Mutating a nanobody against a glutaredoxin domain protein

The target is a glutaredoxin domain-containing protein from Candidatus Schekmanbacteria.

Target sequence: MNYDGILFLLRNDKKFCPNCEELRSIWLQNNLSKKIEIKHIDWEDRSEVIKALGEKGCPQFQILTDDKIPGIEVKEYNRNRYLTSVYDISLWWNKKYGAPVRASKE

Starting nanobody, numbered sequentially along the chain: QVQLQESGGGLVQAGGSLRLSCAGSGRTSGIFLMAWFRQAPGKEREFVSSILVLNDSTVYRDSVKGRFTIARDNAANAVYLQMNSLKPEDTAVYYCAAWVSGGKSFYWGQGTQVTVSS

Folding the sequences together gives this model.
Amino acid sequence: MNYDGILFLLRNDKKFCPNCEELRSIWLQNNLSKKIEIKHIDWEDRSEVIKALGEKGCPQFQILTDDKIPGIEVKEYNRNRYLTSVYDISLWWNKKYGAPVRASKE
Amino acid sequence: QVQLQESGGGLVQAGGSLRLSCAGSGRTSGIFLMAWFRQAPGKEREFVSSILVLNDSTVYRDSVKGRFTIARDNAANAVYLQMNSLKPEDTAVYYCAAWVSGGKSFYWGQGTQVTVSS
């Protein structure tokens, strides 16, 4: 199965991530499970997302395609392209899949 | 900008039940998630349960699954926590919280005390 991206979300066992839950709801309601893989990150062990994307925050969305979407500033770490805000992630999903945009650009 | 008011706390014996309520007012249109947290004396505030405004999808901390139920009133910016089979370990101040889409922190209520005697 070739995914277009990986969404890194915090596992809600010790800390709660509301922004992660917002993106999960968009992912479910827009049937993105065949396009975007979810990986859960433990609060105490952020090593997987740090190794992939260079920073420990959640949510983070790693882009696995060559798509370039105007108006979105893509971050990069070790050739891995990624986004870290609900706005940028939902906008990327909007342009790619027609999913709703959430939050506003600051 | 969002104001939250909890009610329904009190003293109850172990095995008993309480229903907490939280009413929201102010600029509530951007709220996508409402939640309950709790804080026992000398401990960090901890997540209890949440509900998404769009579809009523719920999340529970493992220690309350099957005992607590979160629900939302569609006509009001209100959230409820039905707490059954209460244990002394559930004793805490319970806080209502709301999250605006894309936000960086919760809006908090003032809290309501729940005391479960053994």

All structures and binding effects here are computed, and none has been checked by experiment.

1. What does Phe32Arg do in the nanobody's CDR1? Result: Predicted affinity falls. The original phenylalanine rests against the target's Pro18 and Glu22, both helical residues. Arginine might seem a natural partner for a glutamate, but the mutant cannot be placed on the target with confidence. That leaves no reliable new contacts to inspect, though losing the ring's flat packing surface is a plausible cause. The starting design remains the template.

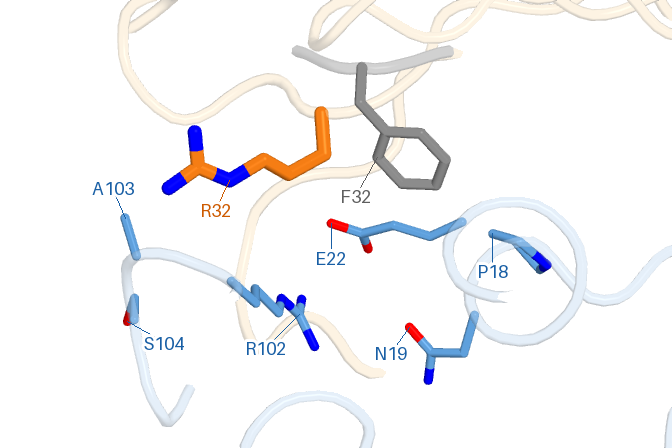
Phe32Arg near the target's Pro18, Asn19 and Glu22, with the old side chain gray, the new one orange and target residues blue. In every panel, a dashed line is a polar contact in that particular model; the text goes by what most predictions agree on, which may be fewer bonds.

2. How does Leu52Ser, in CDR2, fare? Result: The mutation is expected to enhance affinity. Leucine only grazes the target's Glu21 and Ser25, and serine just brushes Ser25. The new contacts appear elsewhere: the binder's Phe32 packs against target Glu21, its Leu54 meets target Arg102, and its framework Glu44 forms a salt bridge with target Lys15. The benefit may therefore be indirect, coming from how the nanobody settles. This mutant becomes the template.

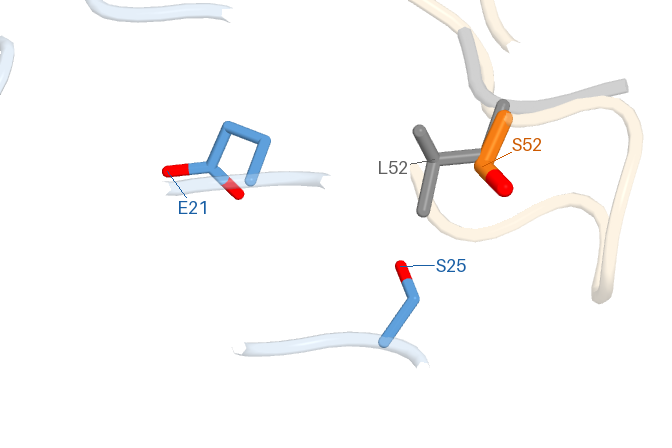
Leu52Ser beside the target's Glu21 and Ser25.

3. What happens with Gly103Thr in CDR3? Result: It is disfavored by the calculation. The glycine's backbone hydrogen-bonds to the target's Asn19, whereas threonine makes no lasting contact. The binder's Trp99 also loses its packing and hydrogen bond with Asn19, and its Leu54 leaves target Arg102. Glycine allows backbone angles that a branched residue resists, so the loop may need it to reach Asn19. Gly103 stays.

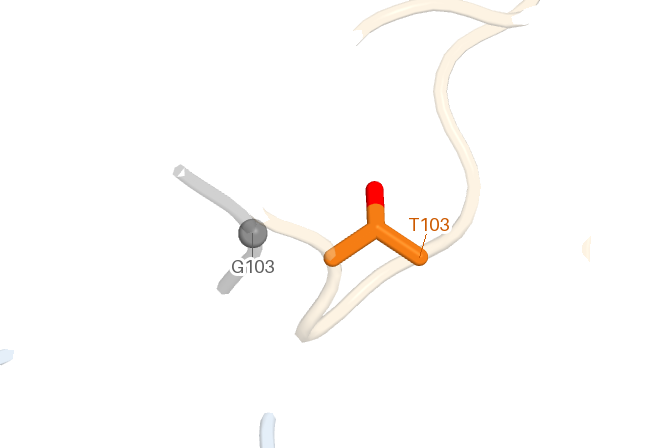
Gly103Thr, with no target residue close enough to draw.

4. What is the effect of Val100Lys, also in CDR3? Result: This is a predicted gain. Neither valine nor lysine makes steady contact with the target, so the contacts do not explain it. Lysine is generally more comfortable in water and may suit an exposed spot, but that is conjecture. Lys100 joins Ser52 in the template.

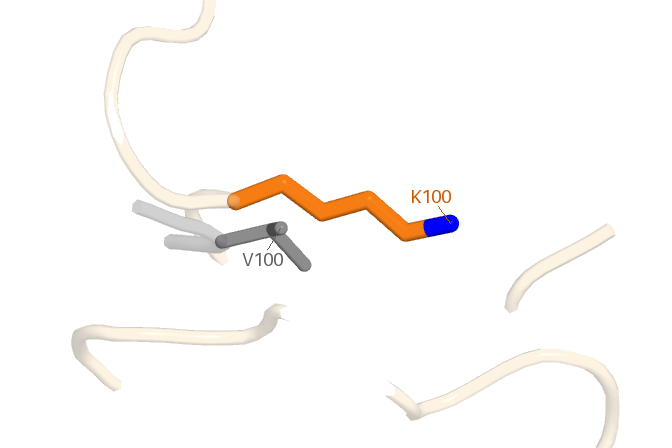
Val100Lys, with no target residue within drawing range.

5. What does Leu54Ser change in CDR2? Result: Predicted affinity holds about steady. Leucine lies against the target's Arg102, while the shorter, polar serine gives up that contact and barely reaches target Ser25. The packing against Arg102 apparently contributes little, and the template keeps Leu54.

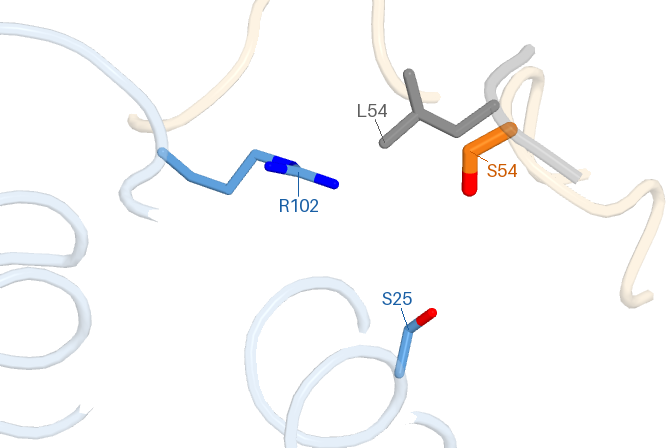
Leu54Ser near the target's Ser25 and Arg102.

6. How does the calculation treat Ser50Phe in CDR2? Result: It is predicted to be harmless, with no real benefit. Serine already sits against Phe16, which lies in a target loop. Phenylalanine keeps that contact and extends to target Glu21. There seems to be room for a ring, but the added surface does not pay off, so Ser50 stays.

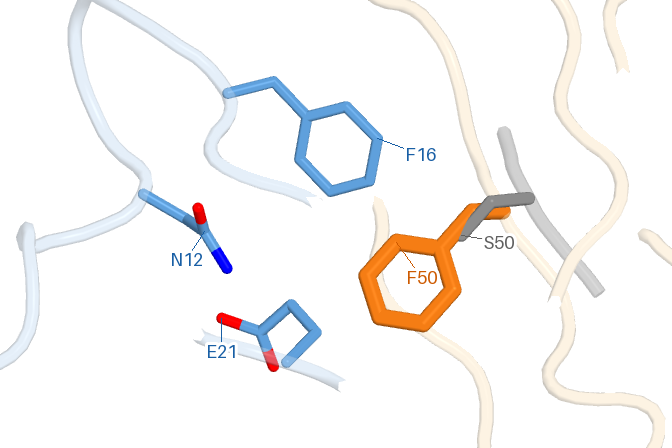
Ser50Phe with the target's Asn12, Phe16 and Glu21.

7. What about Phe32Tyr in CDR1? Result: Affinity is expected to stay roughly the same. In the template, phenylalanine packs against the target's Glu21 and Glu22; tyrosine retains the Glu22 contact. Set beside the arginine mutant, this suggests that the aromatic ring is what counts, and that an added hydroxyl is merely tolerated. The template is unchanged.

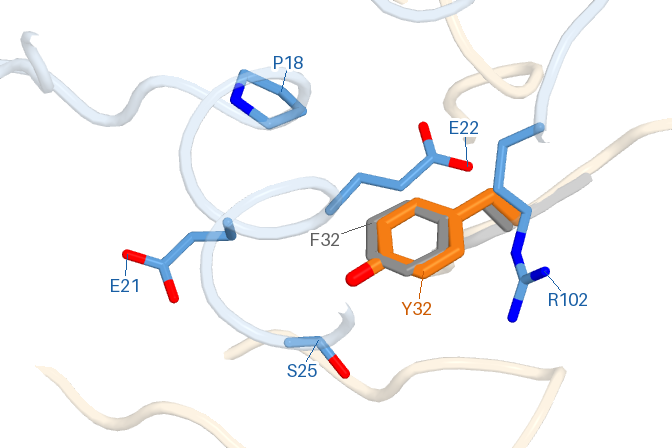
Phe32Tyr among the target's Pro18, Glu21, Glu22, Ser25 and Arg102.

8. What does Leu33Ile do one position along in CDR1? Result: The swap is expected to reduce affinity. Both side chains pack against the target's Phe16, so the contacts alone do not account for the loss. Isoleucine is the same size as leucine but branches closer to the backbone, which may fit the ring less well. Leu33 is retained.

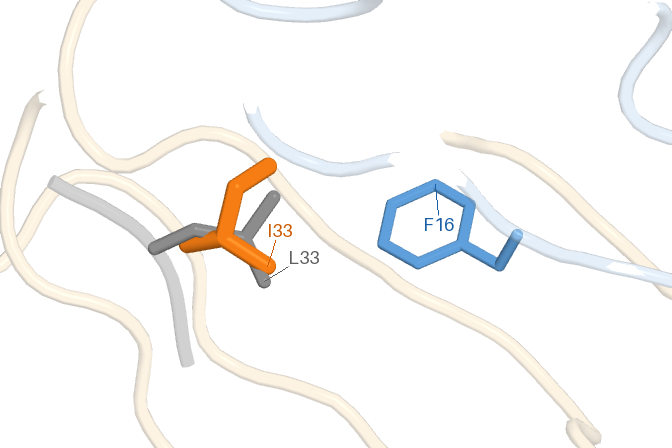
Leu33Ile against the target's Phe16.

9. How does Gly102Asn play out in CDR3? Result: Predicted affinity falls sharply. The glycine's backbone hydrogen-bonds to the target's Glu22. Asparagine loses that bond and only skims the target's Ser104 and Glu106, while the binder's neighboring Ser101 loses its hydrogen bond to the backbone of target Ala103. A side chain here probably keeps the loop from lying close to the target. The template keeps its glycine.

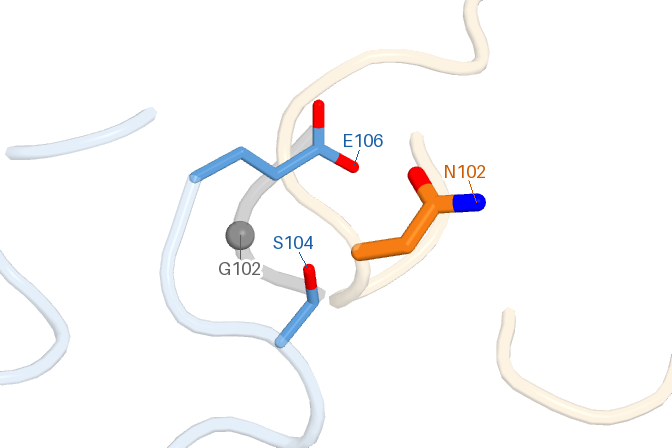
Gly102Asn near the target's Ser104 and Glu106, with the old binder laid onto the new pose.

10. What comes of Leu54Met in CDR2? Result: The calculation is essentially indifferent. Flexible methionine keeps leucine's contact with the target's Arg102 and adds packing against target Ser25. With serine, leucine and methionine all faring alike, position 54 looks permissive. Leu54 stays.

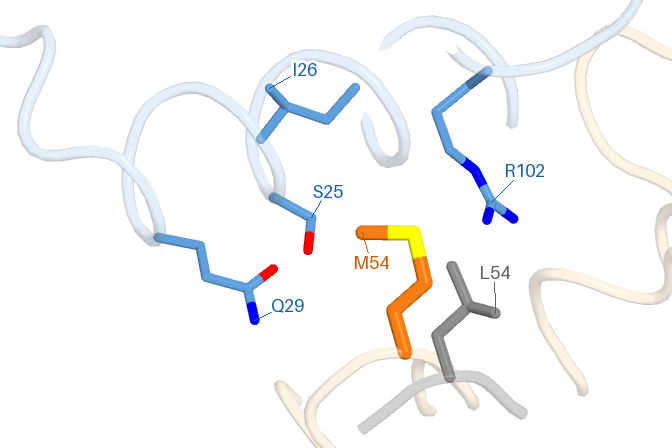
Leu54Met near the target's Ser25, Ile26, Gln29 and Arg102.

11. What is the outcome of Phe32Lys in CDR1? Result: It brings a large predicted loss. Phenylalanine packs against the target's Glu21 and Glu22, but with lysine, as with arginine, no trustworthy binding pose emerges. Nearby acidic residues do not automatically call for a positive charge. These glutamates seem to serve as a packing surface, which a ring covers better than a flexible, charged chain. Phe32 remains.

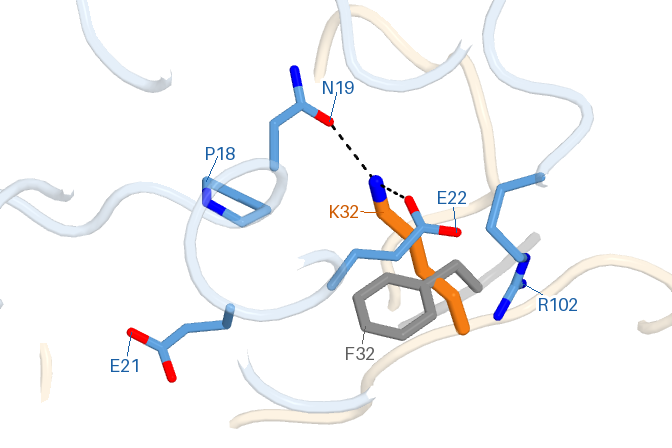
Phe32Lys near the target's Pro18, Asn19, Glu21, Glu22 and Arg102.

12. What does Ser50Ala/Phe106Trp do, pairing mutations in CDR2 and CDR3? Result: Predicted affinity rises. Alanine packs against the target's Phe16 as serine did, and tryptophan covers target Phe16 and Pro18 as phenylalanine did. The binder's Leu33 now reaches Pro18 too. Losing a hydroxyl and gaining a broader ring could each suit this nonpolar patch, but this mutant cannot separate their effects. Both enter the template.

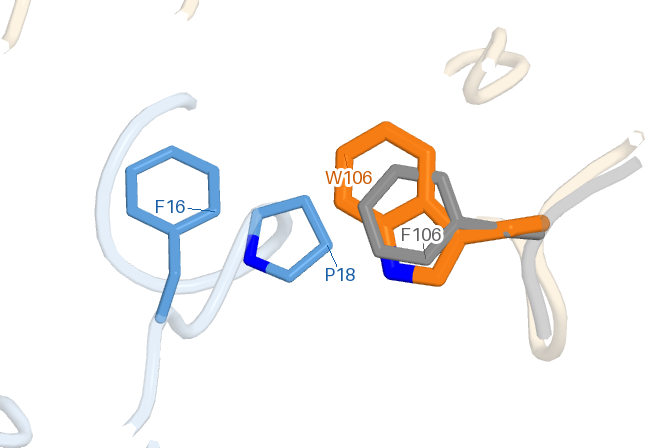
Phe106Trp against the target's Phe16 and Pro18.

13. How does Ser101Arg/Gly103Lys fare in CDR3? Result: The pair is predicted to be very harmful. Ser101 hydrogen-bonds to the target's Glu22 and the backbone of its Ala103; arginine trades those bonds for a salt bridge with Glu22. Lys103 lacks the glycine's backbone bond to target Asn19. The binder's Trp99 also lets go of Asn19, and its Phe32 leaves target Glu21. New packing of binder Val59 on target Asn12 and binder Arg61 on target Asp13 does not compensate. The disruption at Asn19 resembles that of Gly103Thr, but neither mutation can be blamed alone, and neither is kept.

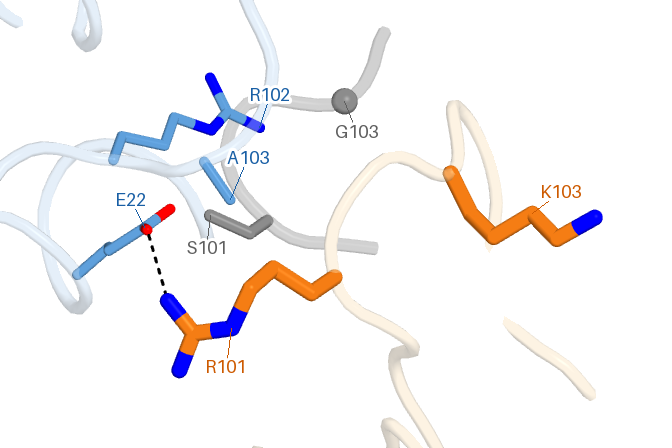
Ser101Arg/Gly103Lys with the target's Glu22, Arg102 and Ala103.

14. What happens with Gly102Val in CDR3? Result: Affinity is expected to drop. Valine packs against the target's Ser104 instead of making the backbone bond to target Glu22, and the nanobody shifts. Its Leu33 and Leu54 gain packing on target Glu21 and Ile26, respectively, and its Asn55 hydrogen-bonds to the backbone of target Ser25. However, binder Phe32 loses Glu21, and binder Trp99 loses its hold on target Asn19. Since polar asparagine and nonpolar valine are both disfavored, this position probably needs glycine's compactness or flexibility. Gly102 stays.

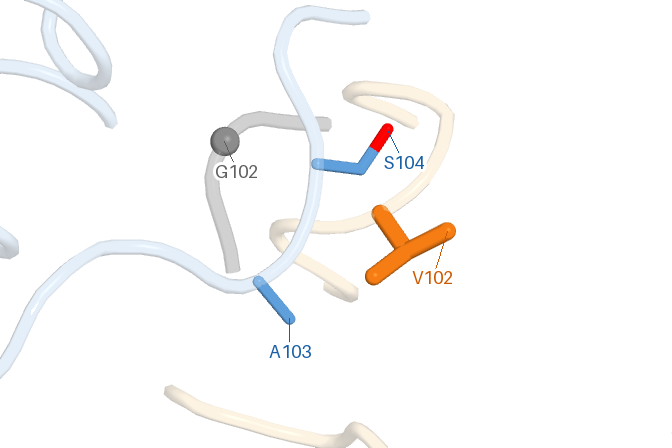
Gly102Val near the target's Ala103 and Ser104, with the old binder superimposed on the new pose.

15. What does Gly103Thr do in the present template, with Ala50, Lys100 and Trp106 in place? Result: It is strongly disfavored by the calculation. Threonine only brushes the target's Asn19, where glycine makes a backbone hydrogen bond. The binder's Trp99 again detaches from Asn19, and this time its Gly102 loses the bond to target Glu22 as well. Binder Val59 picks up target Asn12, to little avail. The need for Gly103 appears to persist across backgrounds, and it is retained.

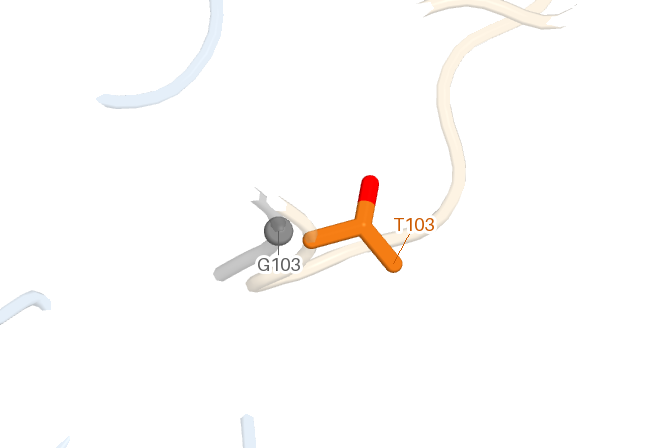
Gly103Thr in the updated template, with no target residue near enough to show.

16. What is the effect of Ser52Ile in CDR2? Result: It is predicted to be helpful. Neither residue touches the target consistently in this background, so the contacts offer no explanation. Serine is favored over leucine earlier and isoleucine over serine here, which argues against a simple rule of size or polarity. Local loop shape or the intervening mutations may matter. Ile52 goes into the template.

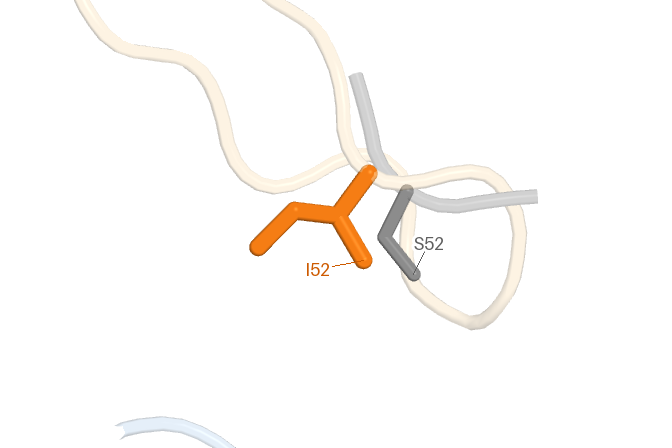
Ser52Ile, with no target residue in drawing range.

17. What does the reversion Ala50Ser do in CDR2? Result: Predicted affinity barely moves. Either residue packs against the target's Phe16, although with serine the binder's Leu33 loses contact with target Pro18. Because Trp106 is still present, this points to tryptophan as the likelier source of the gain in mutant 12, with the caveat that position 52 has since changed. Ala50 is kept.

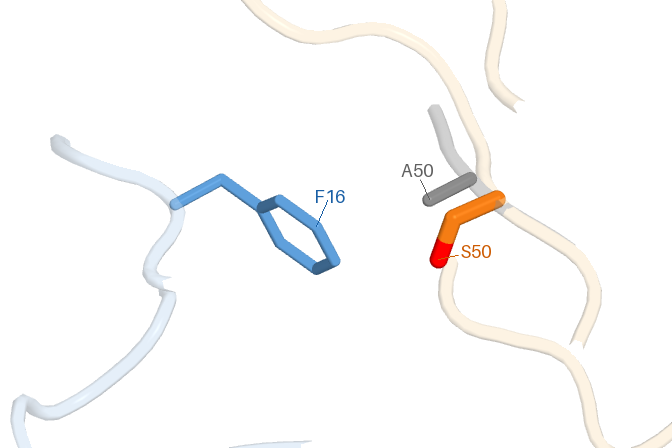
Ala50Ser next to the target's Phe16.

18. How does Lys104Arg fare in CDR3? Result: The calculation rates it about even. The binder's lysine has no steady partner, and arginine only grazes the target's Glu106. The positive charge is preserved and no firm salt bridge forms, which fits a neutral outcome. Lys104 stays.

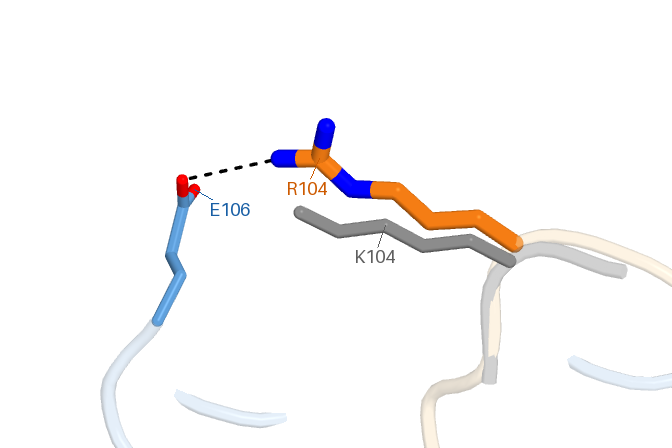
Lys104Arg near the target's Glu106.

19. What does Val53Leu change in CDR2? Result: No appreciable change in affinity is expected. Neither hydrophobic side chain makes sustained contact with the target, so the extra carbon apparently has nothing there to pack against. The template keeps Val53.

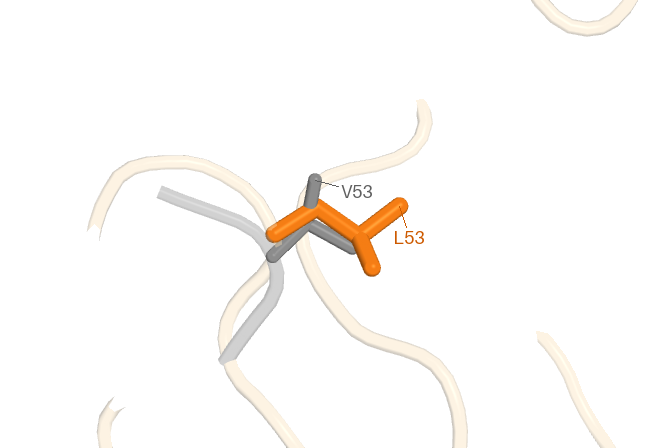
Val53Leu, with no target residue close enough to appear.

The best design overall is mutant 16, which carries Ser50Ala/Leu52Ile/Val100Lys/Phe106Trp relative to the start. It is favored over the starting nanobody by a wide margin, and its interface is modeled with confidence.

Final sequence: QVQLQESGGGLVQAGGSLRLSCAGSGRTSGIFLMAWFRQAPGKEREFVSAIIVLNDSTVYRDSVKGRFTIARDNAANAVYLQMNSLKPEDTAVYYCAAWKSGGKSWYWGQGTQVTVSS

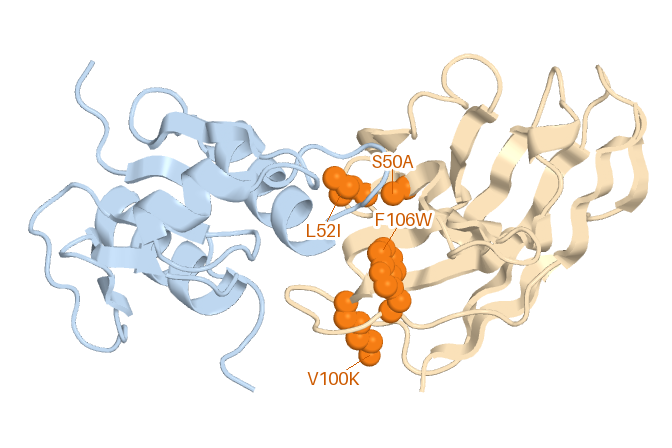
The final complex, with the target pale blue, the binder pale orange and the side chains that differ from the start as orange spheres.

For this target, the predictions favor nonpolar cover over Phe16 and Pro18. The binder's Leu33, Phe47, Ala50, Val59 and Trp106 gather around Phe16, while Leu33, Trp99 and Trp106 meet Pro18. Leucine is preferred to isoleucine at 33, and tryptophan is probably the better ring at 106. Binder position 32 needs an aromatic residue, phenylalanine or tyrosine, against the helix bearing target Glu21 and Glu22.

They also favor an intact hydrogen-bond network from CDR3. The binder's Trp99 and the backbone of its Gly103 hold target Asn19. Its Ser101 and the backbone of Gly102 hold target Glu22, with Ser101 also reaching the backbone of target Ala103. Binder Glu44 adds a salt bridge to target Lys15, while binder Asp62 sits near the like-charged target Asp13; neither is tested by mutation.

Binder positions 50, 53, 54 and 104 tolerate the substitutions tried, and Ile52 and Lys100 are favored for reasons the contacts do not reveal. The predictions argue against a positive charge at 32, against replacing either glycine at 102 or 103, and against giving up the CDR3 hydrogen bonds for a salt bridge or extra packing elsewhere.